The target is the bacterial response receiver CheY associated with MCPs of class 36H.

Target sequence: MNNKVMIIDDNEYIRESIEILFRAKRINVLTASGGEECLHHLEAGFRGVLLMDIMMPEMDGWDTIRQMVARGLYEGNTILMLTAMGEPDGRMEEIQKYVTDYLTKPFNPTALLEAVEYYHQLLVSGSTDVRQ

Starting minibinder sequence: NEEEEEIIKLEARIRRLMKKLMKAIEEIKKKIEEDENNEELEEELEELEQILEFLIQVLEFLEQ

Structure prediction before any mutation:
């Protein structure tokens, strides 16, 4: 199965760092500098694991998820939120139910790769009529 | 050898990115010296330093 991941973060250093990591493992990765570019990729057909930064200017990670749901772009995706210090408090966001997991910064390359592989495998298995 | 060429290109990207990041960190440290109680600058510095540490780990990963 082809691994598909998108990194959504306004910080160019984070985006390029993660892209390099995944390319070293031959994993195709898309990048988005913010929520609007993320939505554009989804409208163009991307479905996969989303590594979504919470704190972004103009359209933060929560706003982006709201737009995904409102536009019918949520299904077929798994959302992993990237958090810096264990918060923001998820209890203050009604859309927390759409988030599958949280990954805490600072990044560990091995842990990041393992998480994406694990959730992508679950996503692919759940999206077919044939179980596995 | 195409695999080796790809790794060399990725390593070069890491080195360039590390240089840019170190310069950005230095610039933020100077701004903090001028505005010592700016939490936004201190948070940005911490984020950039964490990214630098991540890049170092990715470089080590490529060398394996």
């Amino acid at each position: 199965m082809n691994n598909k991941v998108m990194i959504i973060d306004d910080n160019e250093y984070i985006r390029e760092s993660i892209e390099i990591l995944f390319r070293a493992k031959r994993i195709n990765v898309l990048t988005a500098s913010g929520g609007e570019e993320c939505l554009h990729h989804l409208e163009a057909g991307f479905r996969g694991v989303l590594l979504m930064d919470i704190m972004m200017p103009e359209m933060d990670g929560w706003d982006t998820i709201r737009q995904m749901v409102a536009r019918g772009l949520y299904e077929g995706n798994t959302i992993l939120m990237l958090t810096a210090m264990g918060e923001p408090d998820g209890r203050m966001e009604e859309i927390q139910k759409y988030v599958t997991d949280y990954l805490t910064k600072p990044f560990n390359p091995t842990a990041l790769l393992e998480a994406v592989e694990y959730y992508h495998q679950l996503l692919v298995s759940g999206s077919t009529d044939v179980r596995q | 050898n195409e695999e080796e060429e790809e790794i060399i290109k990725l390593e070069a990207r890491i080195r360039r990115l590390m240089k840019k990041l170190m310069k950005a960190i230095e610039e933020i440290k100077k701004k903090i010296e001028e505005d010592e109680n700016n939490e936004e600058l201190e948070e940005e510095l911490e984020e950039l330093e964490q990214i630098l540490e991540f890049l170092i780990q990715v470089l080590e990963f490529l060398e394996q």

None of these binders has been made or tested, so all structures and binding effects are predictions.

## Trial 1: E46K

Problem: Binder Glu46 makes no lasting contact with the target. How would a version differing only by E46K compare in affinity?

Solution: Predicted affinity is comparable. Lys46 also stays clear of the target, which probably makes the charge reversal harmless. The starting design remains the running best.

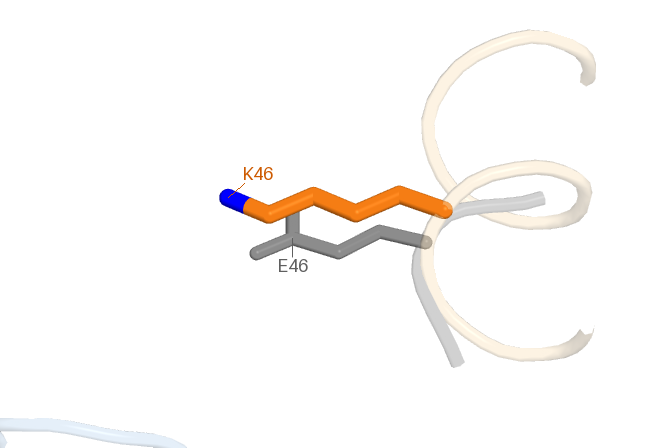
E46K, with no target residue near enough to draw; close-ups show old side chains in gray, new ones in orange and target residues in blue. Here and below, any dashes link polar atoms that lie close in one sampled model; the text counts only contacts that most of the models share.

## Trial 2: I28T

Problem: Binder Ile28 lies outside the interface. Judge the I28T variant: does binding drop?

Solution: No, predicted binding holds steady. The more polar Thr28 does not engage the target either.

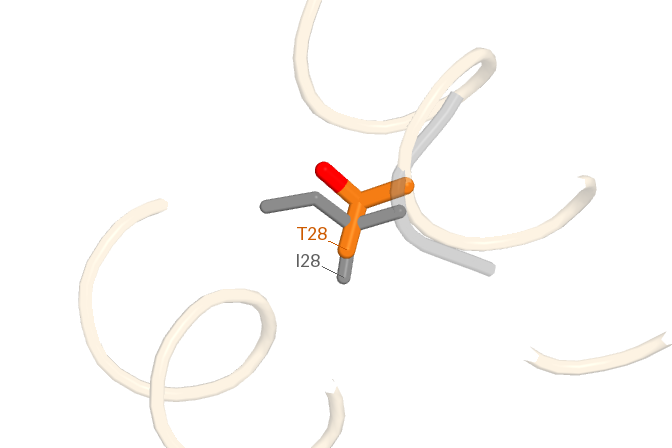
I28T, with no target residue nearby.

## Trial 3: L21A

Problem: Binder Leu21 rests against target Tyr13. Is L21A likely to reinforce the interaction?

Solution: Yes, it is predicted to, and L21A joins the running best. Ala21 still meets Tyr13, while binder Ile7 and Ile14 gain target Ala24 and Ser17, respectively, and some other contacts fade. A compact side chain may let the helix settle differently.

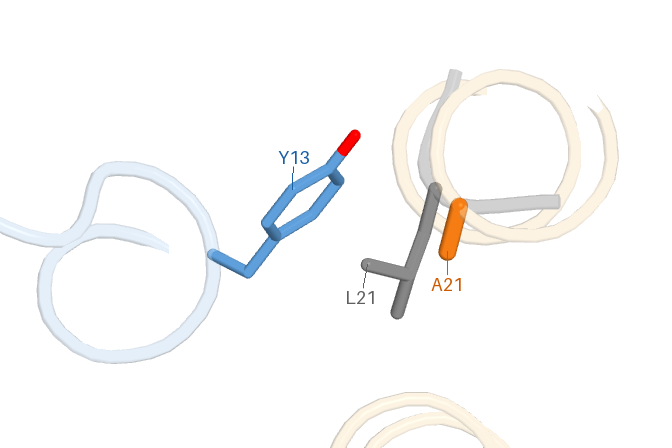
L21A beside target Tyr13.

## Trial 4: K20R

Problem: Binder Lys20 forms a salt bridge with target Glu12, and both touches Tyr13 and shares a backbone hydrogen bond with it. After K20R, does the binder attach better?

Solution: No, it is expected to attach about as before. Arg20 loses the hydrogen bond but keeps the salt bridge and packing, so either long, positive side chain seems to serve.

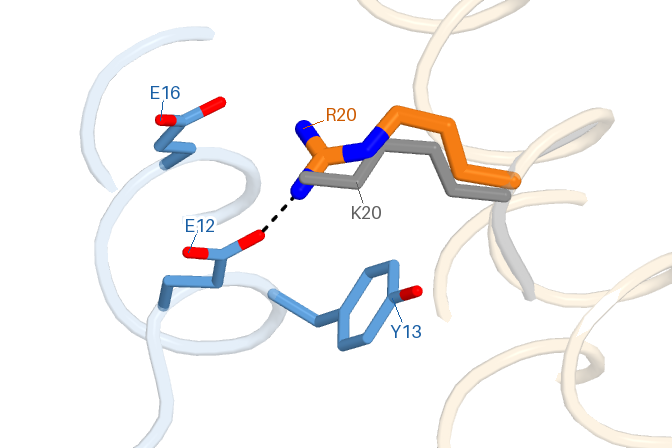
K20R near target Glu12, Tyr13 and Glu16.

## Trial 5: E3D, K20R, V58I, L62H

Problem: Binder Glu3 pairs with target Arg26, and Lys20 with Glu12. Val58 grazes target Ser17, Ile20 and Pro109, while Leu62 grazes Ile20 and Ala24. Is the E3D, K20R, V58I, L62H variant worse than the running best?

Solution: Yes, it is predicted to be far worse. The salt bridges at 3 and 20 persist and Ile58 meets target Leu21 and Pro109, but His62 loses contact. Crowding at 58 or polarity at 62 could be responsible, though neither is isolated.

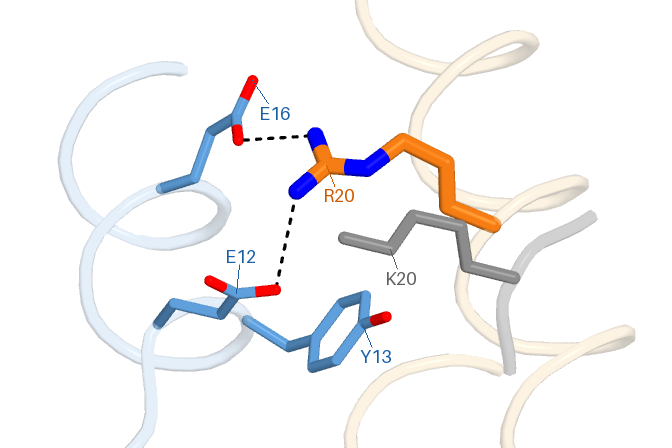
K20R, one of this trial's mutations, near target Glu12, Tyr13 and Glu16.

## Trial 6: E3A, E6K, A21V, F61N

Problem: Binder Glu3 and Glu6 pair with target Arg26 and Arg23, respectively. Ala21 touches target Tyr13, and Phe61 covers Leu21, Lys25 and Leu113. How would affinity compare with E3A, E6K, A21V and F61N?

Solution: Predicted affinity is lower. Val21 keeps Tyr13, but both salt bridges vanish, and Asn61 trades hydrophobic packing for a hydrogen bond to Lys25, plausibly a poor exchange.

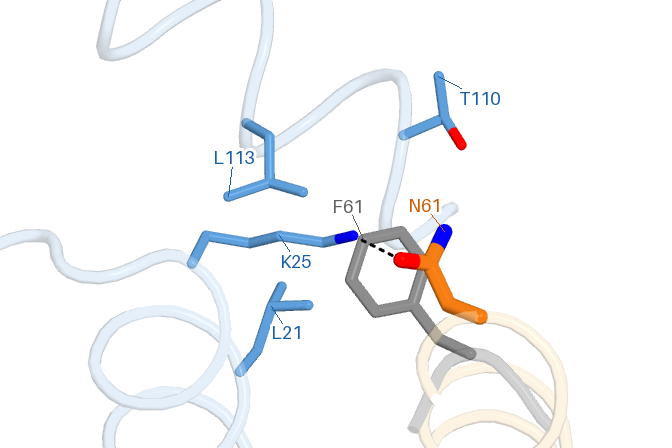
F61N among target Leu21, Lys25, Thr110 and Leu113.

## Trial 7: L10I, L17H, Q57I, F61H

Problem: Binder Leu10 contacts target Ile20, Arg23 and Ala24; Leu17 contacts Tyr13 and Glu16; Gln57 contacts Pro109; and Phe61 contacts Leu21, Lys25 and Leu113. Does binding drop with L10I, L17H, Q57I and F61H?

Solution: Yes, predicted binding drops sharply. His17 hydrogen-bonds to target Tyr13 and Ser17, and His61 to Thr110, while Ile57 keeps Pro109. However, Ile10 retains only Ala24 and His61 loses the target leucines. The new polar bonds apparently cannot replace that packing.

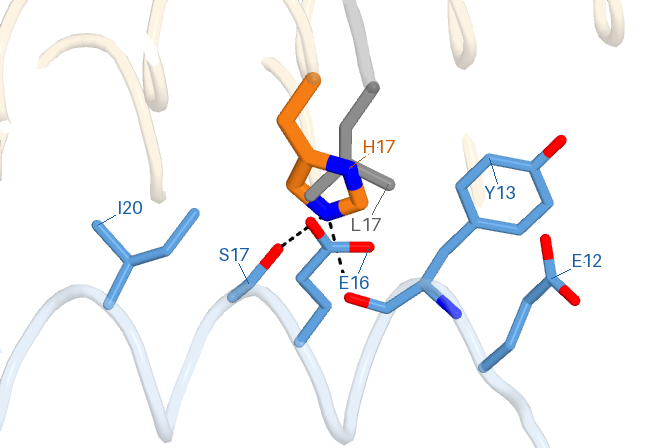
L17H near target Tyr13, Glu16, Ser17 and Ile20.

## Trial 8: E3D, A21P, L48F, I51A

Problem: Binder Glu3 pairs with target Arg26. Ala21, Leu48 and Ile51 surround target Tyr13, with Ile51 also touching Ile14. Are E3D, A21P, L48F and I51A likely to reinforce the interaction?

Solution: Yes, modelled binding improves, and all four are carried forward. Asp3 keeps the salt bridge, Pro21 and Phe48 flank Tyr13, and Ala51 makes only light contact. Binder Phe54 now reaches target Ile14, perhaps using the vacated space, and Glu53 reaches Pro106.

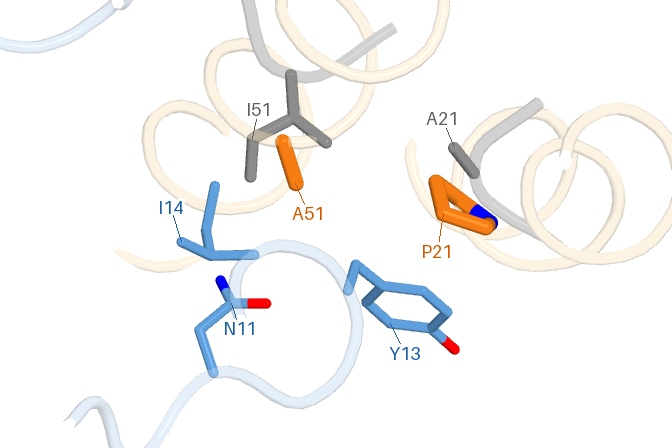
I51A and A21P near target Asn11, Tyr13 and Ile14.

## Trial 9: L17I, F48I

Problem: Binder Leu17 and Phe48 both lean on target Tyr13, and Leu17 also on Glu16. After L17I and F48I, does the binder attach better?

Solution: No, it is predicted to attach less well. Ile17 keeps only Glu16, and Ile48 leaves the interface. Isoleucine branches close to the backbone and may lack the reach to enclose the tyrosine ring.

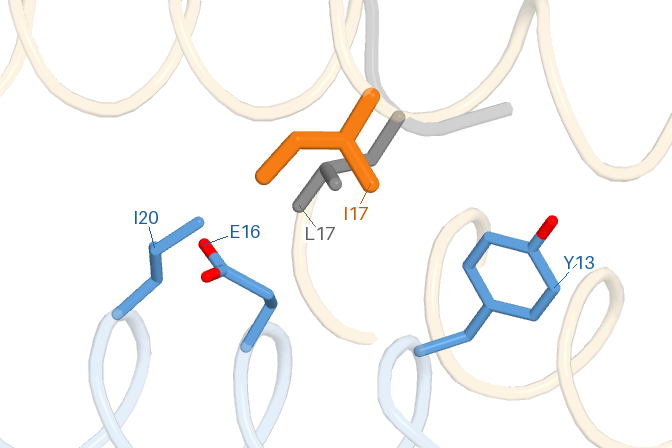
L17I near target Tyr13, Glu16 and Ile20.

## Trial 10: R13E, E39K

Problem: Binder Arg13 bridges target Glu16 and Glu19, touches Ile20 and sits near the like-charged Arg23. Binder Glu39 is outside the interface. Is the R13E, E39K variant worse than the running best?

Solution: No, the predictions are comparable. Glu13 pairs with Arg23 instead, and Lys39 stays clear. This mixed-charge patch seems able to partner either sign.

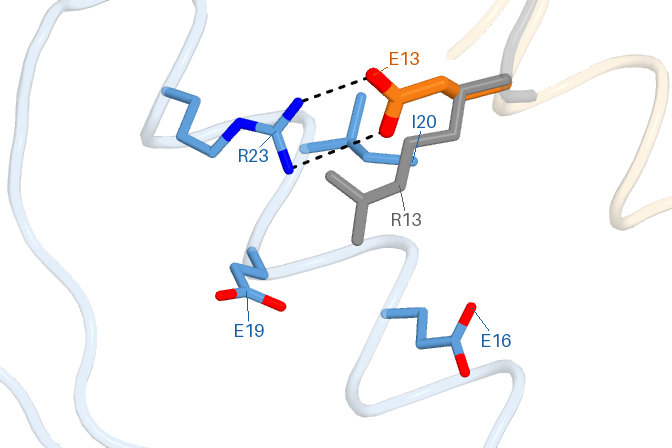
R13E among target Glu16, Glu19, Ile20 and Arg23.

## Trial 11: A51S, L55F, Q57E, V58I

Problem: Binder Ala51 brushes target Asn11, Tyr13 and Ile14, and Leu55 brushes Tyr13 and Ser17. Gln57 meets target Pro109, and Val58 meets Leu21. How would affinity compare with A51S, L55F, Q57E and V58I?

Solution: Computed affinity is lower. Ser51 hydrogen-bonds to Asn11, Phe55 presses on Tyr13 and Ser17, Glu57 keeps Pro109, and Ile58 shifts to Ser17. Binder Leu17 loses Tyr13 and Phe54 loses Ile14, suggesting that added bulk displaces useful packing.

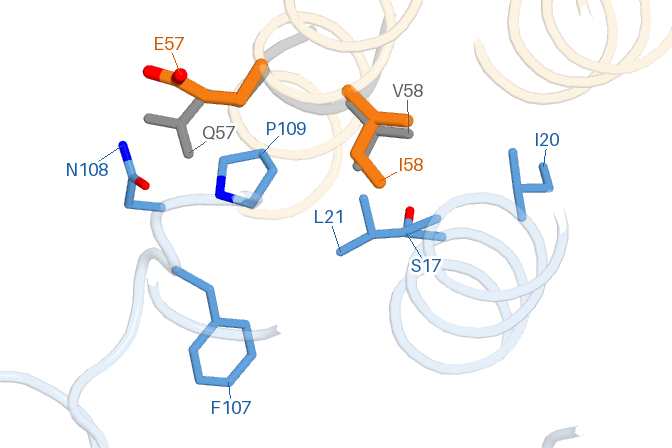
V58I and Q57E near target Ser17, Leu21 and Pro109.

## Trial 12: L10I

Problem: Binder Leu10 nestles among target Ile20, Arg23 and Ala24. Judge the L10I variant: does binding drop?

Solution: Yes, predicted binding falls steeply. Ile10 holds only Ala24, which binder Ile7 loses. Leucine and isoleucine are isomers, so shape probably matters here. This mutation could also explain much of trial 7.

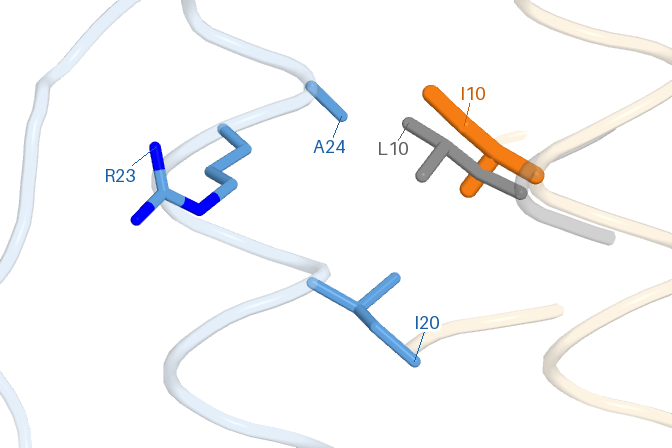
L10I beside target Ile20, Arg23 and Ala24.

## Trial 13: P21A

Problem: Binder Pro21 touches target Tyr13. Is P21A likely to reinforce the interaction?

Solution: No, the prediction is a weaker interaction. Ala21 still touches Tyr13, and mixed changes elsewhere offer no clear explanation. Proline usually strains a helix, but here it may shape the backbone favorably.

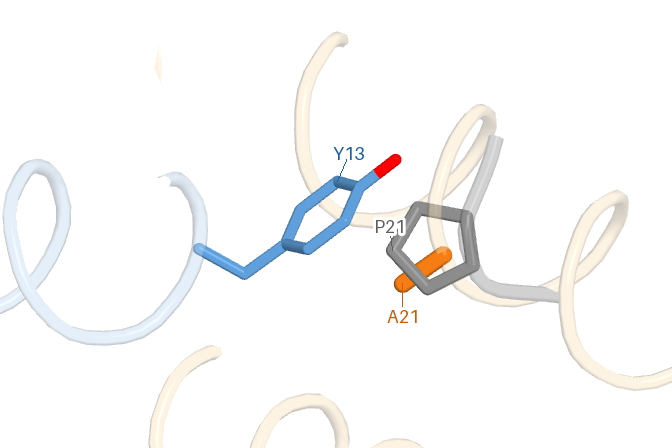
P21A beside target Tyr13.

## Trial 14: E46K, L55A

Problem: Binder Glu46 does not engage the target, and Leu55 only skims target Tyr13 and Ser17. After E46K and L55A, does the binder attach better?

Solution: Yes, it is predicted to attach better, and both mutations enter the running best. Lys46 makes no contact and Ala55 skims Ser17, which binder Ile14 and Leu17 now reach. Since E46K was neutral in an earlier design, the likelier cause is Ala55 making room for a closer fit.

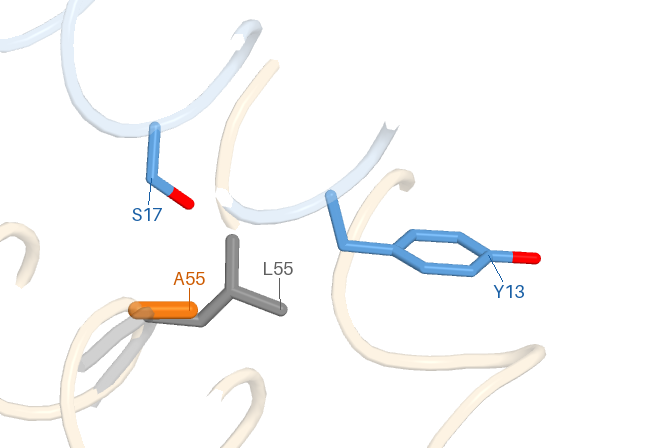
L55A near target Tyr13 and Ser17.

## Trial 15: E6L

Problem: Binder Glu6 currently has no lasting target partner. Is the E6L variant worse than the running best?

Solution: No, modelled binding is comparable. Leu6 reaches target Arg26, but contact at this charged edge seems to add little.

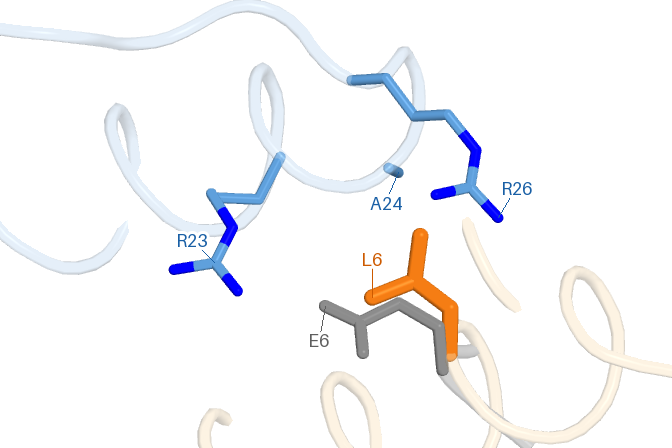
E6L near target Arg23, Ala24 and Arg26.

## Trial 16: E53A

Problem: Binder Glu53 lies against target Pro106. How would affinity compare with E53A alone?

Solution: Predicted affinity is roughly unchanged. Ala53 still touches Pro106, suggesting that this contact needs no charge.

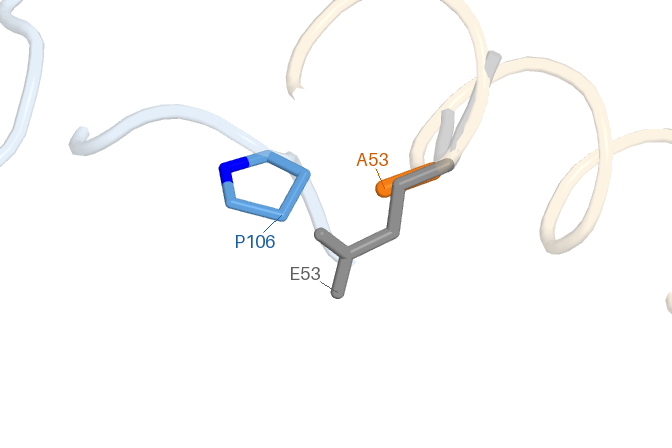
E53A beside target Pro106.

## Trial 17: L10Y, K20P, E53D, V58F

Problem: Binder Leu10 contacts target Ile20, Arg23 and Ala24; Lys20 contacts Tyr13; Glu53 contacts Pro106; and Val58 contacts Leu21. Does binding drop with L10Y, K20P, E53D and V58F?

Solution: Yes, the predicted drop is large. Tyr10 and Pro20 keep those partners, Asp53 loses Pro106, and Phe58 spreads across target Ser17, Ile18, Leu21 and Pro109. Binder Ile7 and Arg13 lose contacts. The large rings may prop the interface apart, or Pro20 may distort the helix.

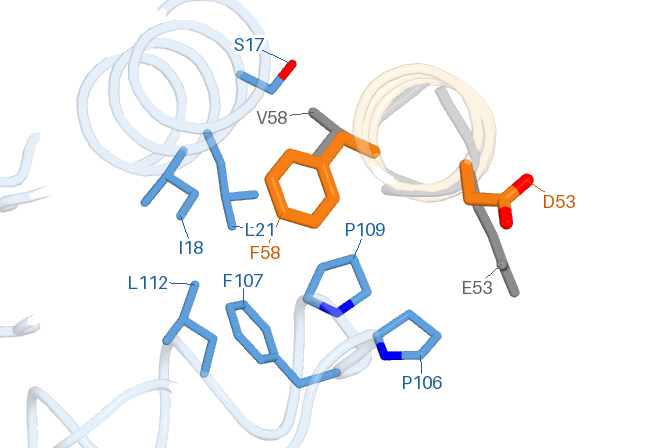
V58F and E53D near target Ser17, Ile18, Leu21, Pro106 and Pro109.

## Trial 18: L10F, E47M

Problem: Binder Leu10 fits against target Ile20, Arg23 and Ala24, while Glu47 grazes Asn11. Are L10F and E47M likely to reinforce the interaction?

Solution: No, they are predicted to undermine it. Met47 gains packing and a backbone hydrogen bond with Asn11, and Phe10 keeps leucine's partners. Yet binder Ile7 loses Ala24, as with every replacement at 10, hinting that the ring fits poorly.

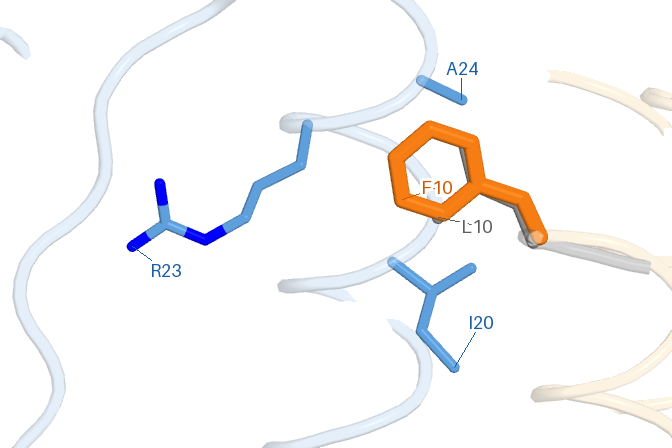
L10F beside target Ile20, Arg23 and Ala24.

## Trial 19: R13L, L17F, V58I, F61L

Problem: Binder Arg13 bridges target Glu16 and Glu19; Leu17 touches Tyr13, Glu16 and Ser17; Val58 touches Leu21; and Phe61 covers Leu21, Lys25, Pro109 and Leu113. After R13L, L17F, V58I and F61L, does the binder attach better?

Solution: No, it is expected to attach much less well. Ile58 adds target Ser17 and Pro109, but Leu13 cannot form salt bridges, Phe17 keeps only Glu16, and Leu61 makes just glancing contact. These losses probably share the blame.

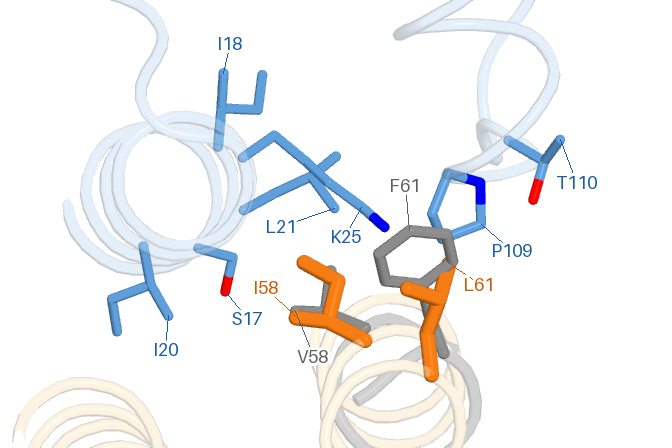
F61L and V58I near target Ser17, Leu21, Lys25 and Pro109.

## The overall best design

The design from trial 14 is the overall best, with far better predicted binding than the start. It carries E3D, L21P, E46K, L48F, I51A and L55A.

Final sequence: NEDEEEIIKLEARIRRLMKKPMKAIEEIKKKIEEDENNEELEEELKEFEQALEFAIQVLEFLEQ

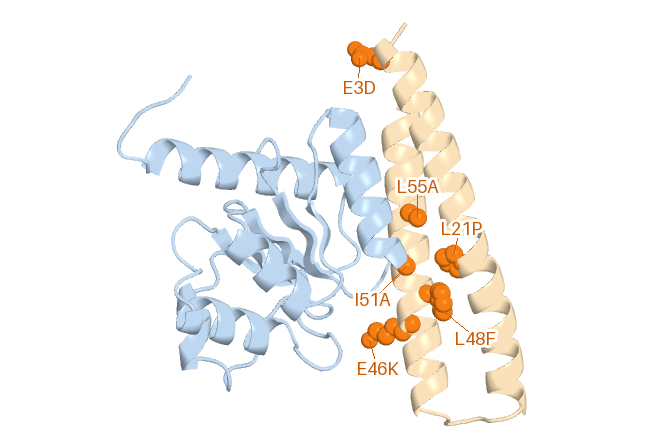
The final complex, with the target pale blue, the binder pale orange and side chains that differ from the start as orange spheres.

## What the target wants

The predictions favor closely fitted hydrophobic side chains along the target helix running from Tyr13 to Lys25. The clearest preferences, each backed by a single mutation, are binder Leu10 against target Ile20, Arg23 and Ala24, and binder Pro21 against target Tyr13. Combined mutations also support binder Leu17 and Phe48 around that tyrosine, Phe61 over target Leu21 and Leu113, and small residues at binder positions 51 and 55. Binder Ile7, Ile14 and Phe54 contribute packing but were never varied.

Charges appear more flexible. The best design pairs binder Asp3 with target Arg26, and binder Arg13 with target Glu16 and Glu19, but glutamate also serves at 13, and binder positions 6, 46 and 53 tolerate changes in charge.

The predictions discourage isoleucine at binder position 10. With less certainty, since these changes came in groups, they also discourage aromatic rings at 10, replacing Leu17 or Phe61, enlarging Val58, and trading hydrophobic packing for hydrogen bonds.